The target is a stress-response A/B barrel domain-containing protein from Rhodobacterales, possibly just one domain of it: MLRHIVLISFKAEATAAQRDAWRVAVTDMCETSSEVLSFTLGDNIGRGPNHQDSALVADFRDVAAFRRYIASAAHLEYVENHARHVVETIAAIQHEH

The starting design is an 80-residue minibinder: YNNSDAALGDMSPRFLATLIEHLYEVVEWFKRPVTDDSPDAREERREERNYADVLRRAATASGDPEVLRRYERLAAALNS

This is the structural model for those sequences.
């Protein structure tokens, strides 16, 4: 299995309502995608200077499944309607598990 | 699917560069045989081209030289 881990930071101007809509959109996308085997999404509660704003951990069967997910219409709609407005940066790692 | 180039101009250049790199990496790492013309393969290519088109329009709107360079590398990989 492939585990995809994303740390995101929001734009300074992203409102609380926009961040909430982003969380709902990510959750809905992951829940309805046939390629996402399991996922967790969580907000940072730490106070460290290097802590990012939110983390997604999502599991896929393999790289081919991730490729179908990342290019899917649902992922594109998420990017166009939510992520582009609120995400400043992402950092990602993928590993087998 | 279809957004105006102006609507895509608010995407952070750093985020956009990462999206382009993600698609580039999976395209290069897991290449699909060019002879695979199954219905599923056709749909995957169509979706990838639609996504790449959004990234192209966003990269153009950004005007960022590094983003544009990464997009050109992705475009070459999608056509290979």
């Amino acid at each position: 299995m492939l585990r995809h881990i994303v740390l995101i930071s929001f734009k300074a101007e992203a409102t609380a309502a926009q961040r909430d809509a982003w969380r709902v959109a990510v959750t809905d996308m992951c829940e309805t995608s046939s390629e996402v085997l399991s996922f967790t999404l969580g907000d940072n509660i730490g106070r460290g200077p290097n802590h990012q704003d939110s983390a997604l951990v999502a599991d896929f069967r393999d790289v081919a499944a991730f490729r179908r997910y990342i290019a899917s219409a649902a992922h594109l709609e998420y990017v166009e309607n939510h992520a582009r407005h609120v995400v400043e940066t992402i950092a990602a790692i993928q590993h087998e598990h | 699917y279809n957004n105006s180039d102006a609507a895509l101009g608010d995407m952070s250049p750093r985020f956009l560069a990462t999206l382009i790199e993600h698609l580039y990496e999976v395209v290069e790492w897991f290449k699909r045989p060019v002879t695979d013309d199954s219905p599923d393969a056709r749909e995957e290519r169509r979706e990838e081209r639609n996504y790449a088109d959004v990234l192209r329009r966003a990269a153009t709107a950004s005007g960022d030289p590094e983003v544009l360079r990464r997009y050109e590398r992705l475009a070459a990989a999608l056509n290979s």

Let's begin with the site. The target offers a hydrophobic surface running from Val63, Phe66 and Ile70, through Leu76, Val79 and Ala83, to Ile90 on a strand. Charged residues border it, notably Arg67, Glu80, Arg84 and Glu88. The binder lays its second helix along this surface, while its first helix meets the target's Arg84 and its third covers the target's Leu76.

Every structure here is a computer model, and every binding outcome is predicted from those models, with nothing measured. In each round we edit the working design, meaning the best so far, and compare the variant with it.

## Round 1: N3A/F15Y/E48M

The binder's Asn3 sits in a loop with no lasting partner. Its Phe15, on helix 2, rests against the target's Ala83, Val87 and Ile90, while its Glu48, on helix 3, forms a salt bridge with target Arg67 and touches Ala71.

Placed in the working design, these edits shift predicted binding unfavorably. The model cannot place the variant reliably, so we have no new contacts to read and cannot single out a cause.

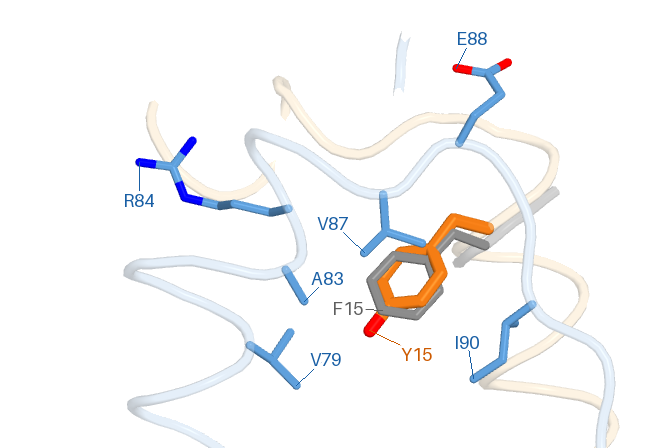
F15Y is shown near Ala83, Val87 and Ile90, with the old side chain gray, the new one orange and target residues blue. Throughout, dashed lines are the polar contacts of just the one model drawn; the text goes by what most predictions agree on, which may be fewer bonds.

## Round 2: D10E/L19E

On helix 1, the binder's Asp10 engages the target's Lys11, Arg84 and His85. Its Leu19, on helix 2, leans on target Val79.

Against the working design, this variant loses on predicted affinity, and its position is uncertain. A carboxylate beside a valine is plausibly costly, though lengthening residue 10 could also strain its polar contacts.

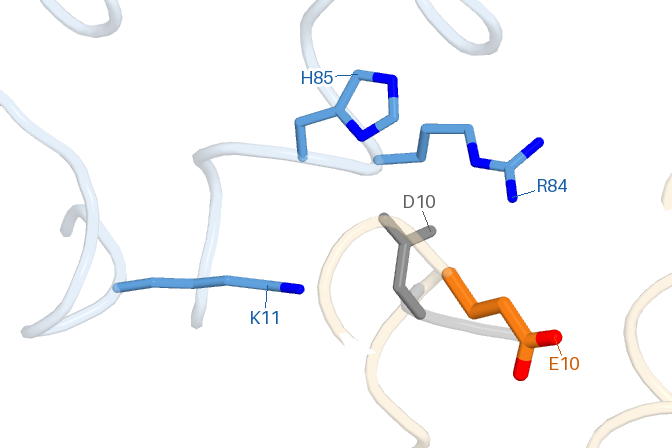
D10E appears beside target Lys11, Arg84 and His85.

## Round 3: R32W/Y51I

The binder's Arg32 lies near another positive charge, target Arg67. Its Tyr51, on helix 3, covers the target's Ile70, Ala71 and Leu76.

With these edits, affinity is expected to decrease. No dependable complex emerges. Losing the broad aromatic ring may outweigh any relief from charge repulsion.

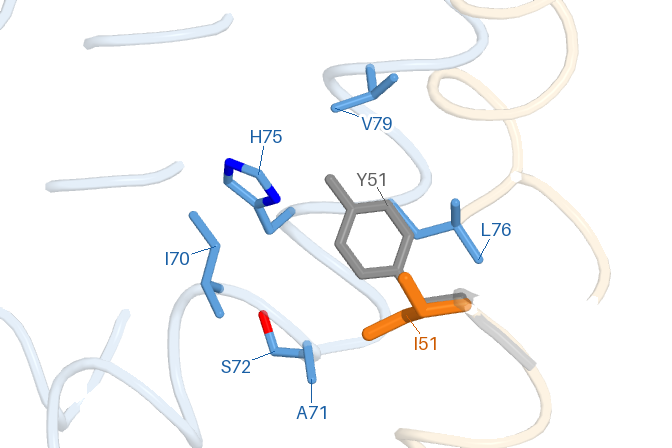
Y51I is overlaid on the earlier pose, near target Ile70, Ala71 and Leu76.

## Round 4: T18Y

The binder's Thr18, on helix 2, touches Ile90 on the target's strand.

This edit leaves modelled binding about where it was. The tyrosine reaches both Ile90 and Ala92 of the target; elsewhere, binder His22 meets target Phe66, and binder Tyr51 hydrogen-bonds to target His75. There seems to be room for a ring, but the added contacts bring no clear benefit, and we keep threonine.

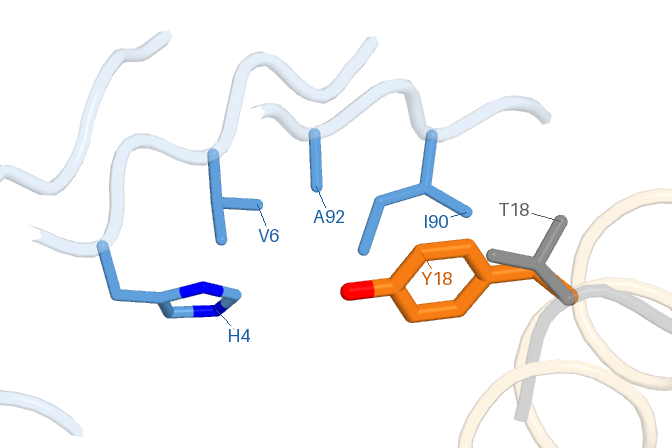
T18Y is drawn with target Ile90 and Ala92.

## Round 5: F15Y/Y24L/E48M

We return to the binder's Phe15, against target Ala83, Val87 and Ile90, and its Glu48, paired with target Arg67. Its Tyr24 has no regular contact.

This variant roughly ties on predicted affinity and is set aside. Binder Tyr15 keeps the ring's contacts and adds target Val79, while Met48 gives up the salt bridge. Both edits are thus tolerable in this company. That casts suspicion on N3A in round 1, unless Y24L compensates here.

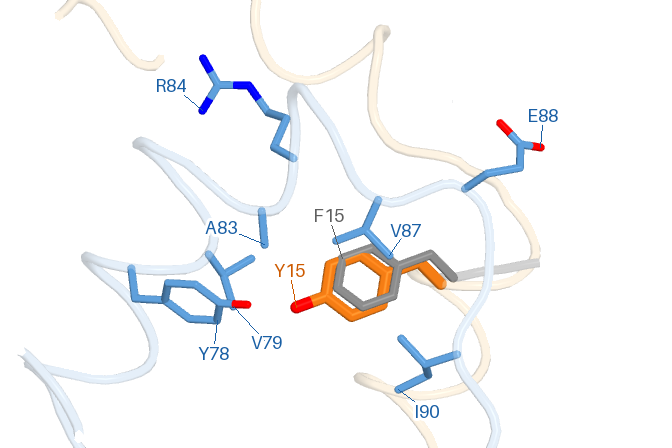
F15Y sits among target Val79, Ala83, Val87 and Ile90.

## Round 6: D10H/F15K/R32L

Recall that the binder's Asp10 pairs with target Arg84, its Phe15 occupies a hydrophobic patch, and its Arg32 sits near target Arg67.

Given these edits, the prediction is that affinity falls. The binder finds no convincing placement. A charge in the hydrophobic patch and the loss of an acid beside Arg84 are both plausible causes.

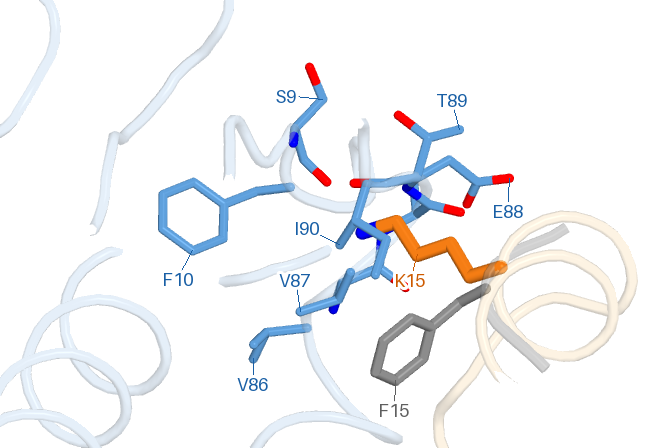
F15K is superimposed on the earlier pose, beside target Val87, Glu88 and Ile90.

## Round 7: N3V/H22E

The binder's Asn3 has no steady partner, and its His22, on helix 2, only grazes the target's His4, Ile90 and Ala92.

Together the edits shift predicted binding favorably, and both enter the working design. Val3 now lies against the target's Glu80 and Arg84, and Glu22 against its Phe66 and Ile70. Binder Ser12 also gains a hydrogen bond to target Glu88. Anchoring the loop may help, but either edit could be responsible.

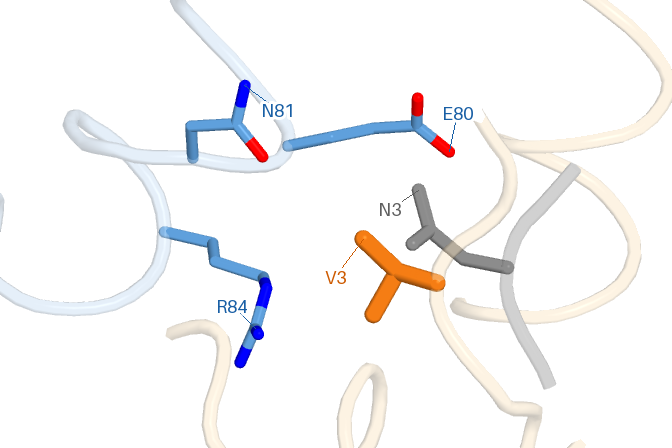
N3V is shown with target Glu80, Asn81 and Arg84.

## Round 8: F15Q/E48R/Y51E

The binder's Phe15 and Tyr51 cover hydrophobic patches around target Ile90 and Leu76, respectively, and its Glu48 pairs with target Arg67.

Against the working design, this variant loses heavily on computed affinity. Its binding geometry is unresolved. Two aromatic residues turn polar and an attraction becomes a potential repulsion, so several penalties probably add up.

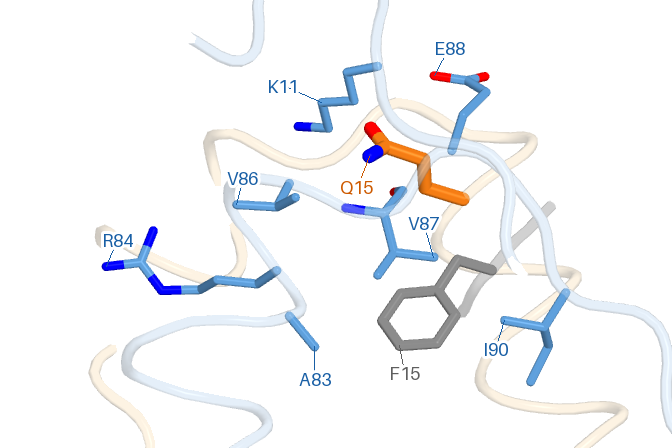
F15Q is laid over the earlier pose, near target Ala83, Val87 and Ile90.

## Round 9: Y1S

At the binder's very tip, Tyr1 just brushes the target's Glu80.

With this edit, affinity is expected to increase greatly, and we carry it forward. Ser1 hydrogen-bonds to that glutamate. A short side chain may present its hydroxyl more readily than a bulky ring does, although one bond may not explain so large a gain.

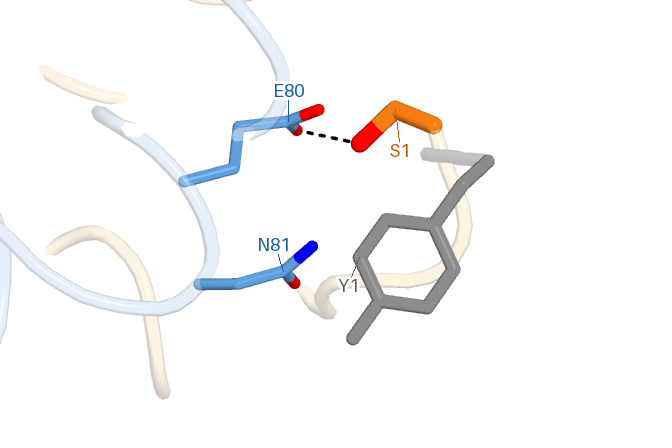
Y1S appears next to target Glu80 and Asn81.

## Round 10: R14E/E22R

On helix 2, the binder's Arg14 lies along target Thr89, and its Glu22 along target Ile70.

Reversing both charges shifts predicted binding very unfavorably, leaving no trustworthy arrangement to inspect. Net charge is unchanged, which suggests that the location or shape of these side chains matters.

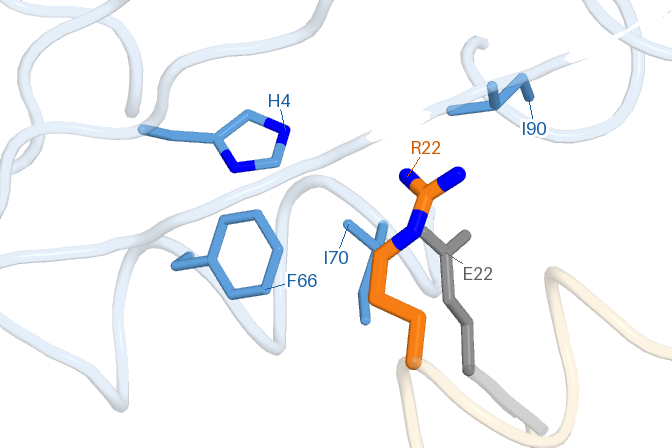
E22R is drawn among target His4, Phe66, Ile70 and Ile90.

## Round 11: L8K/R14L

The binder's Leu8, on helix 1, skims target Arg84, while its Arg14 contacts target Thr89.

This variant loses by a wide margin on predicted affinity. Leu14 still touches that threonine, but Lys8 has no stable partner. The binder's Ser1 and Val3 let go of target Glu80, and its Ala7 loses a backbone hydrogen bond to target Arg84. Perhaps the lysine is repelled by that arginine and unsettles the N-terminal segment, though R14L may contribute.

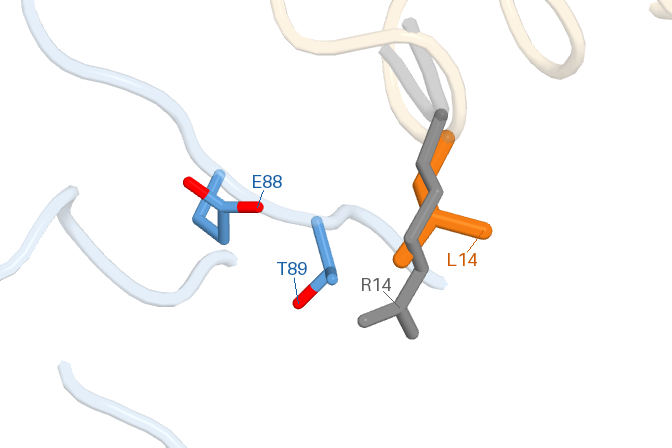
R14L is shown by target Glu88 and Thr89.

## Round 12: L19G/E25Q/F30E

Along helix 2, the binder's Leu19 meets target Val79, its Phe30 meets target Ala64, and its Glu25 has no consistent contact.

After these edits, modelled affinity drops sharply, and the binder cannot be positioned with confidence. Two hydrophobic side chains are gone, and glycine may weaken the helix itself.

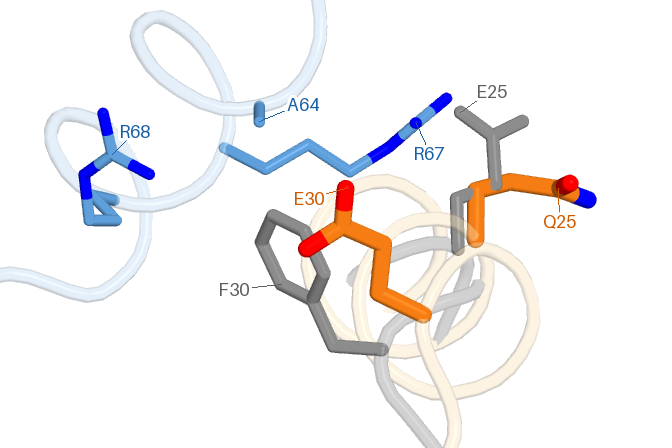
E25Q/F30E is overlaid on the earlier pose, with target Ala64, Arg67 and Arg68.

## Round 13: E22V/V26Y

The binder's Glu22 touches target Ile70, and one turn along, its Val26 sits against target Arg67.

In the working design, this pair shifts computed binding strongly for the worse. No reliable complex results. Tyrosine may be too large for the valine's space, but we cannot separate that from losing the glutamate.

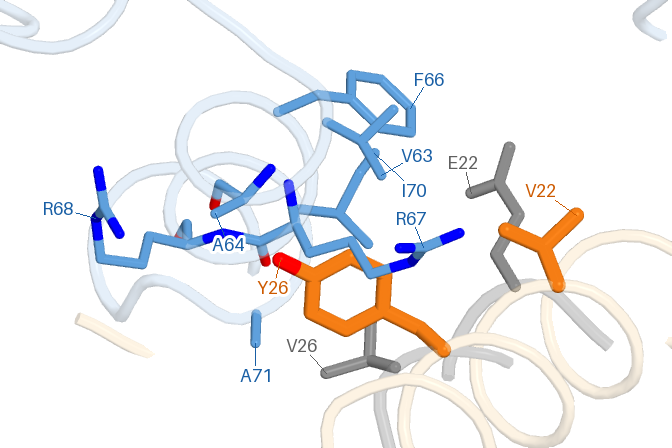
E22V/V26Y is set on the earlier pose, near target Phe66, Arg67 and Ile70.

## Round 14: D10Y/F30W/Y51F

The binder's Asp10 holds target Lys11 and Arg84, its Phe30 touches target Ala64, and its Tyr51 covers target Ile70, Ala71 and Leu76.

The variant loses badly on predicted affinity, with its placement unclear. Removing the salt bridge to Arg84 is a reasonable suspect, though the larger ring at 30 or the missing hydroxyl at 51 could matter too.

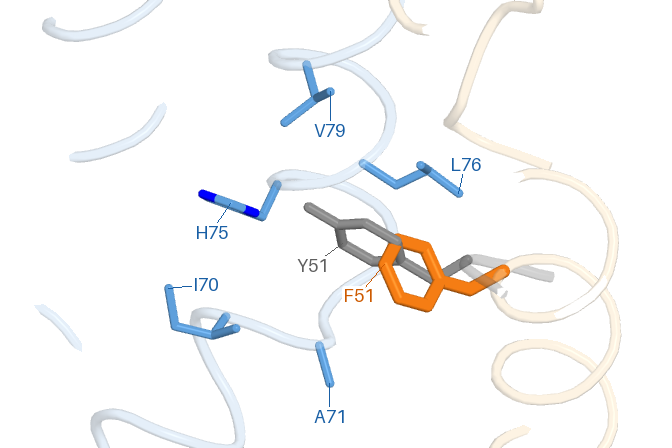
Y51F is superimposed on the earlier pose, beside target Ile70, His75 and Leu76.

## Round 15: W29D/P33E

Near the end of helix 2, the binder's Trp29 rests on target Val63, and its Pro33 has no settled contact.

With these edits, affinity is expected to rise, and both are kept. Asp29 lies against target Arg67 and forms a salt bridge with it, while Glu33 only just reaches the same arginine. Negative charge seems to suit this edge, though replacing proline could also affect the helix.

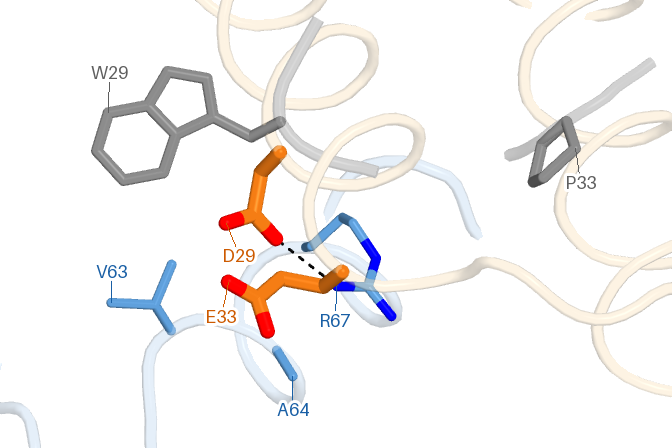
W29D/P33E appears with target Val63, Ala64 and Arg67.

## Round 16: M11F/T18A/V26A

The binder's Met11, in the loop before helix 2, lies on target Arg84. Its Thr18 touches target Ile90, and its Val26 touches target Arg67 and Ile70.

These edits shift modelled binding favorably, and all three join the working design. Phe11 spans the target's Arg84 and Val79, Ala18 retains the threonine's contact, and Ala26 makes only glancing ones. The ring's added hydrophobic coverage is an appealing explanation, but it is not tested alone.

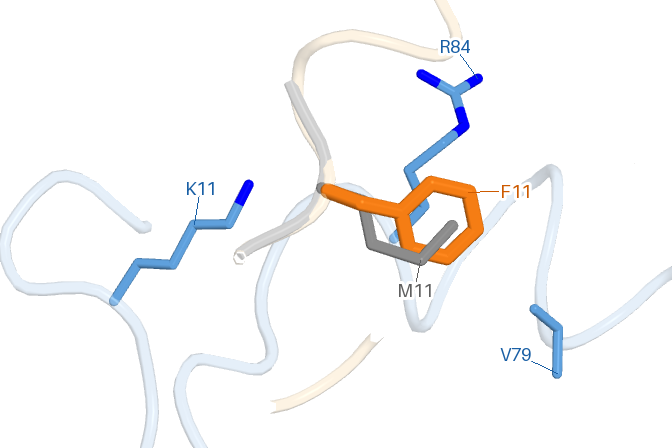
M11F is drawn with target Lys11, Val79 and Arg84.

## Round 17: E22I/E44K

The binder's Glu22 contacts target Ile70, and its Glu44, on helix 3, now pairs with target Arg67.

Against the working design, this variant loses on computed affinity. Ile22 preserves its predecessor's contact, but Lys44 merely grazes target Arg68. Binder Glu25 picks up a salt bridge to target Arg67, while the binder's tip releases target Glu80. Placing a lysine near two arginines is a likely cost.

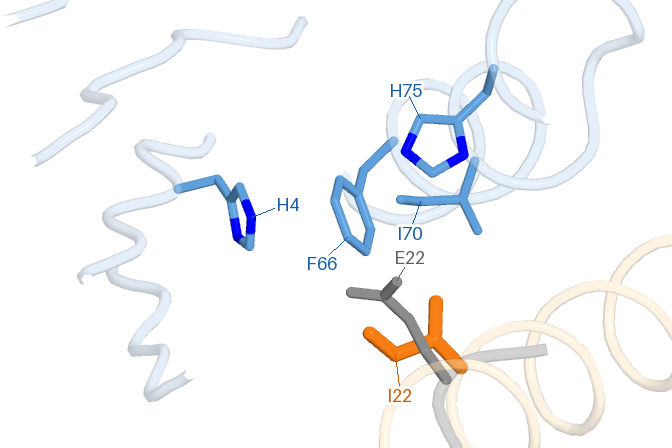
E22I is shown near target Phe66, Ile70 and His75.

## Round 18: R14S/A26V

The binder's Arg14 lies against target Thr89, and its Ala26 lightly touches target Arg67 and Ile70.

Here affinity is predicted to stay about the same, so neither edit is kept. Val26 restores closer packing, but Ser14 scarcely reaches the target, and the binder's Ala18 and Leu19 lose their contacts. The effects may cancel, or both may be small.

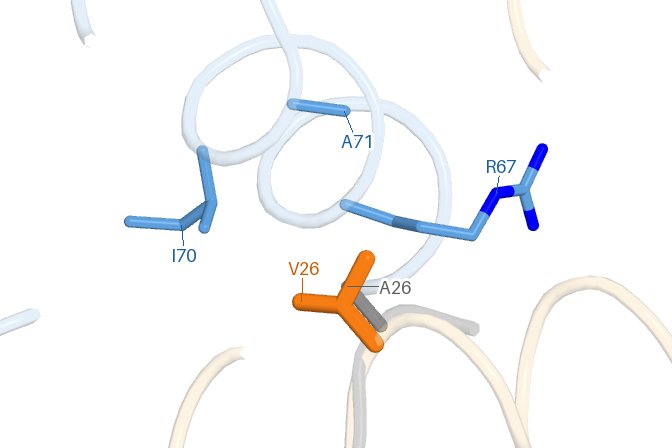
A26V appears beside target Arg67, Ile70 and Ala71.

## Round 19: E47L

On helix 3, the binder's Glu47 skirts the target's Ala71, Ser72 and Ala73.

The edit leaves predicted binding essentially unchanged and is not adopted. Leucine makes only faint contact with the two alanines, so this position is probably too peripheral to reward a hydrophobic side chain.

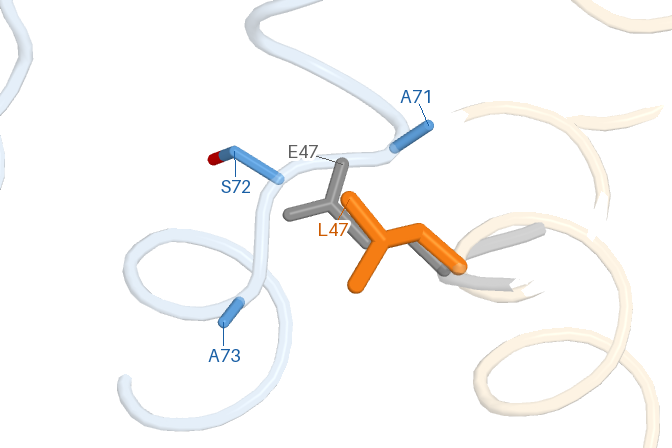
E47L is drawn with target Ala71, Ser72 and Ala73.

## What this target wants

The overall best design emerges from round 16, carries Y1S/N3V/M11F/T18A/H22E/V26A/W29D/P33E, and is predicted to bind far better than the start, with a confidently modelled interface.

Its sequence is: SNVSDAALGDFSPRFLAALIEELYEAVEDFKREVTDDSPDAREERREERNYADVLRRAATASGDPEVLRRYERLAAALNS

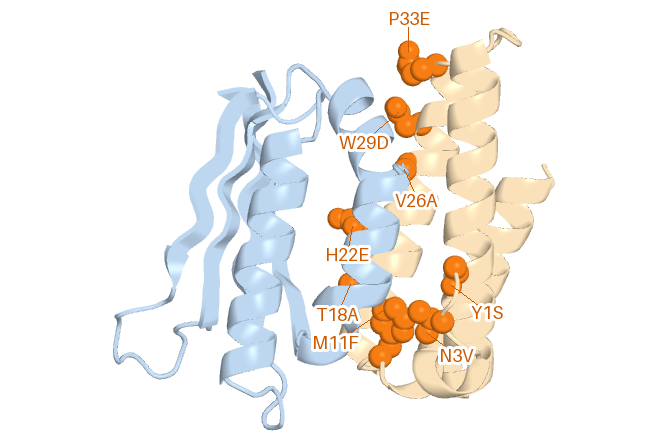
The whole final complex shows the target in pale blue and the binder in pale orange, with side chains that differ from the start as orange spheres.

The predictions favor a hydrophobic center. The binder's Phe11, Phe15 and Leu19 cover the target's Val79, Ala83, Val87 and Ile90, while its Tyr51 and Val54 cover the region around target Leu76. Tyrosine can serve at binder position 15, and position 18 accepts small or large side chains.

Around that center, they favor matched polar partners. The clearest single lesson is a small hydrogen-bond donor at binder position 1, facing target Glu80, with a valine nearby at 3. The binder's Asp10 pairs with target Arg84, its Ser12 bonds to target Glu88, and its Asp29 and Glu44 pair with target Arg67.

They disfavor variants that put charge at binder positions 15, 19, 30 or 51, a bulky ring at 26, or positive residues at 8, 22 or 44, as well as those that replace the aspartate at 10. Each of those warnings comes from edits made in combination, so treat the individual causes as inferences.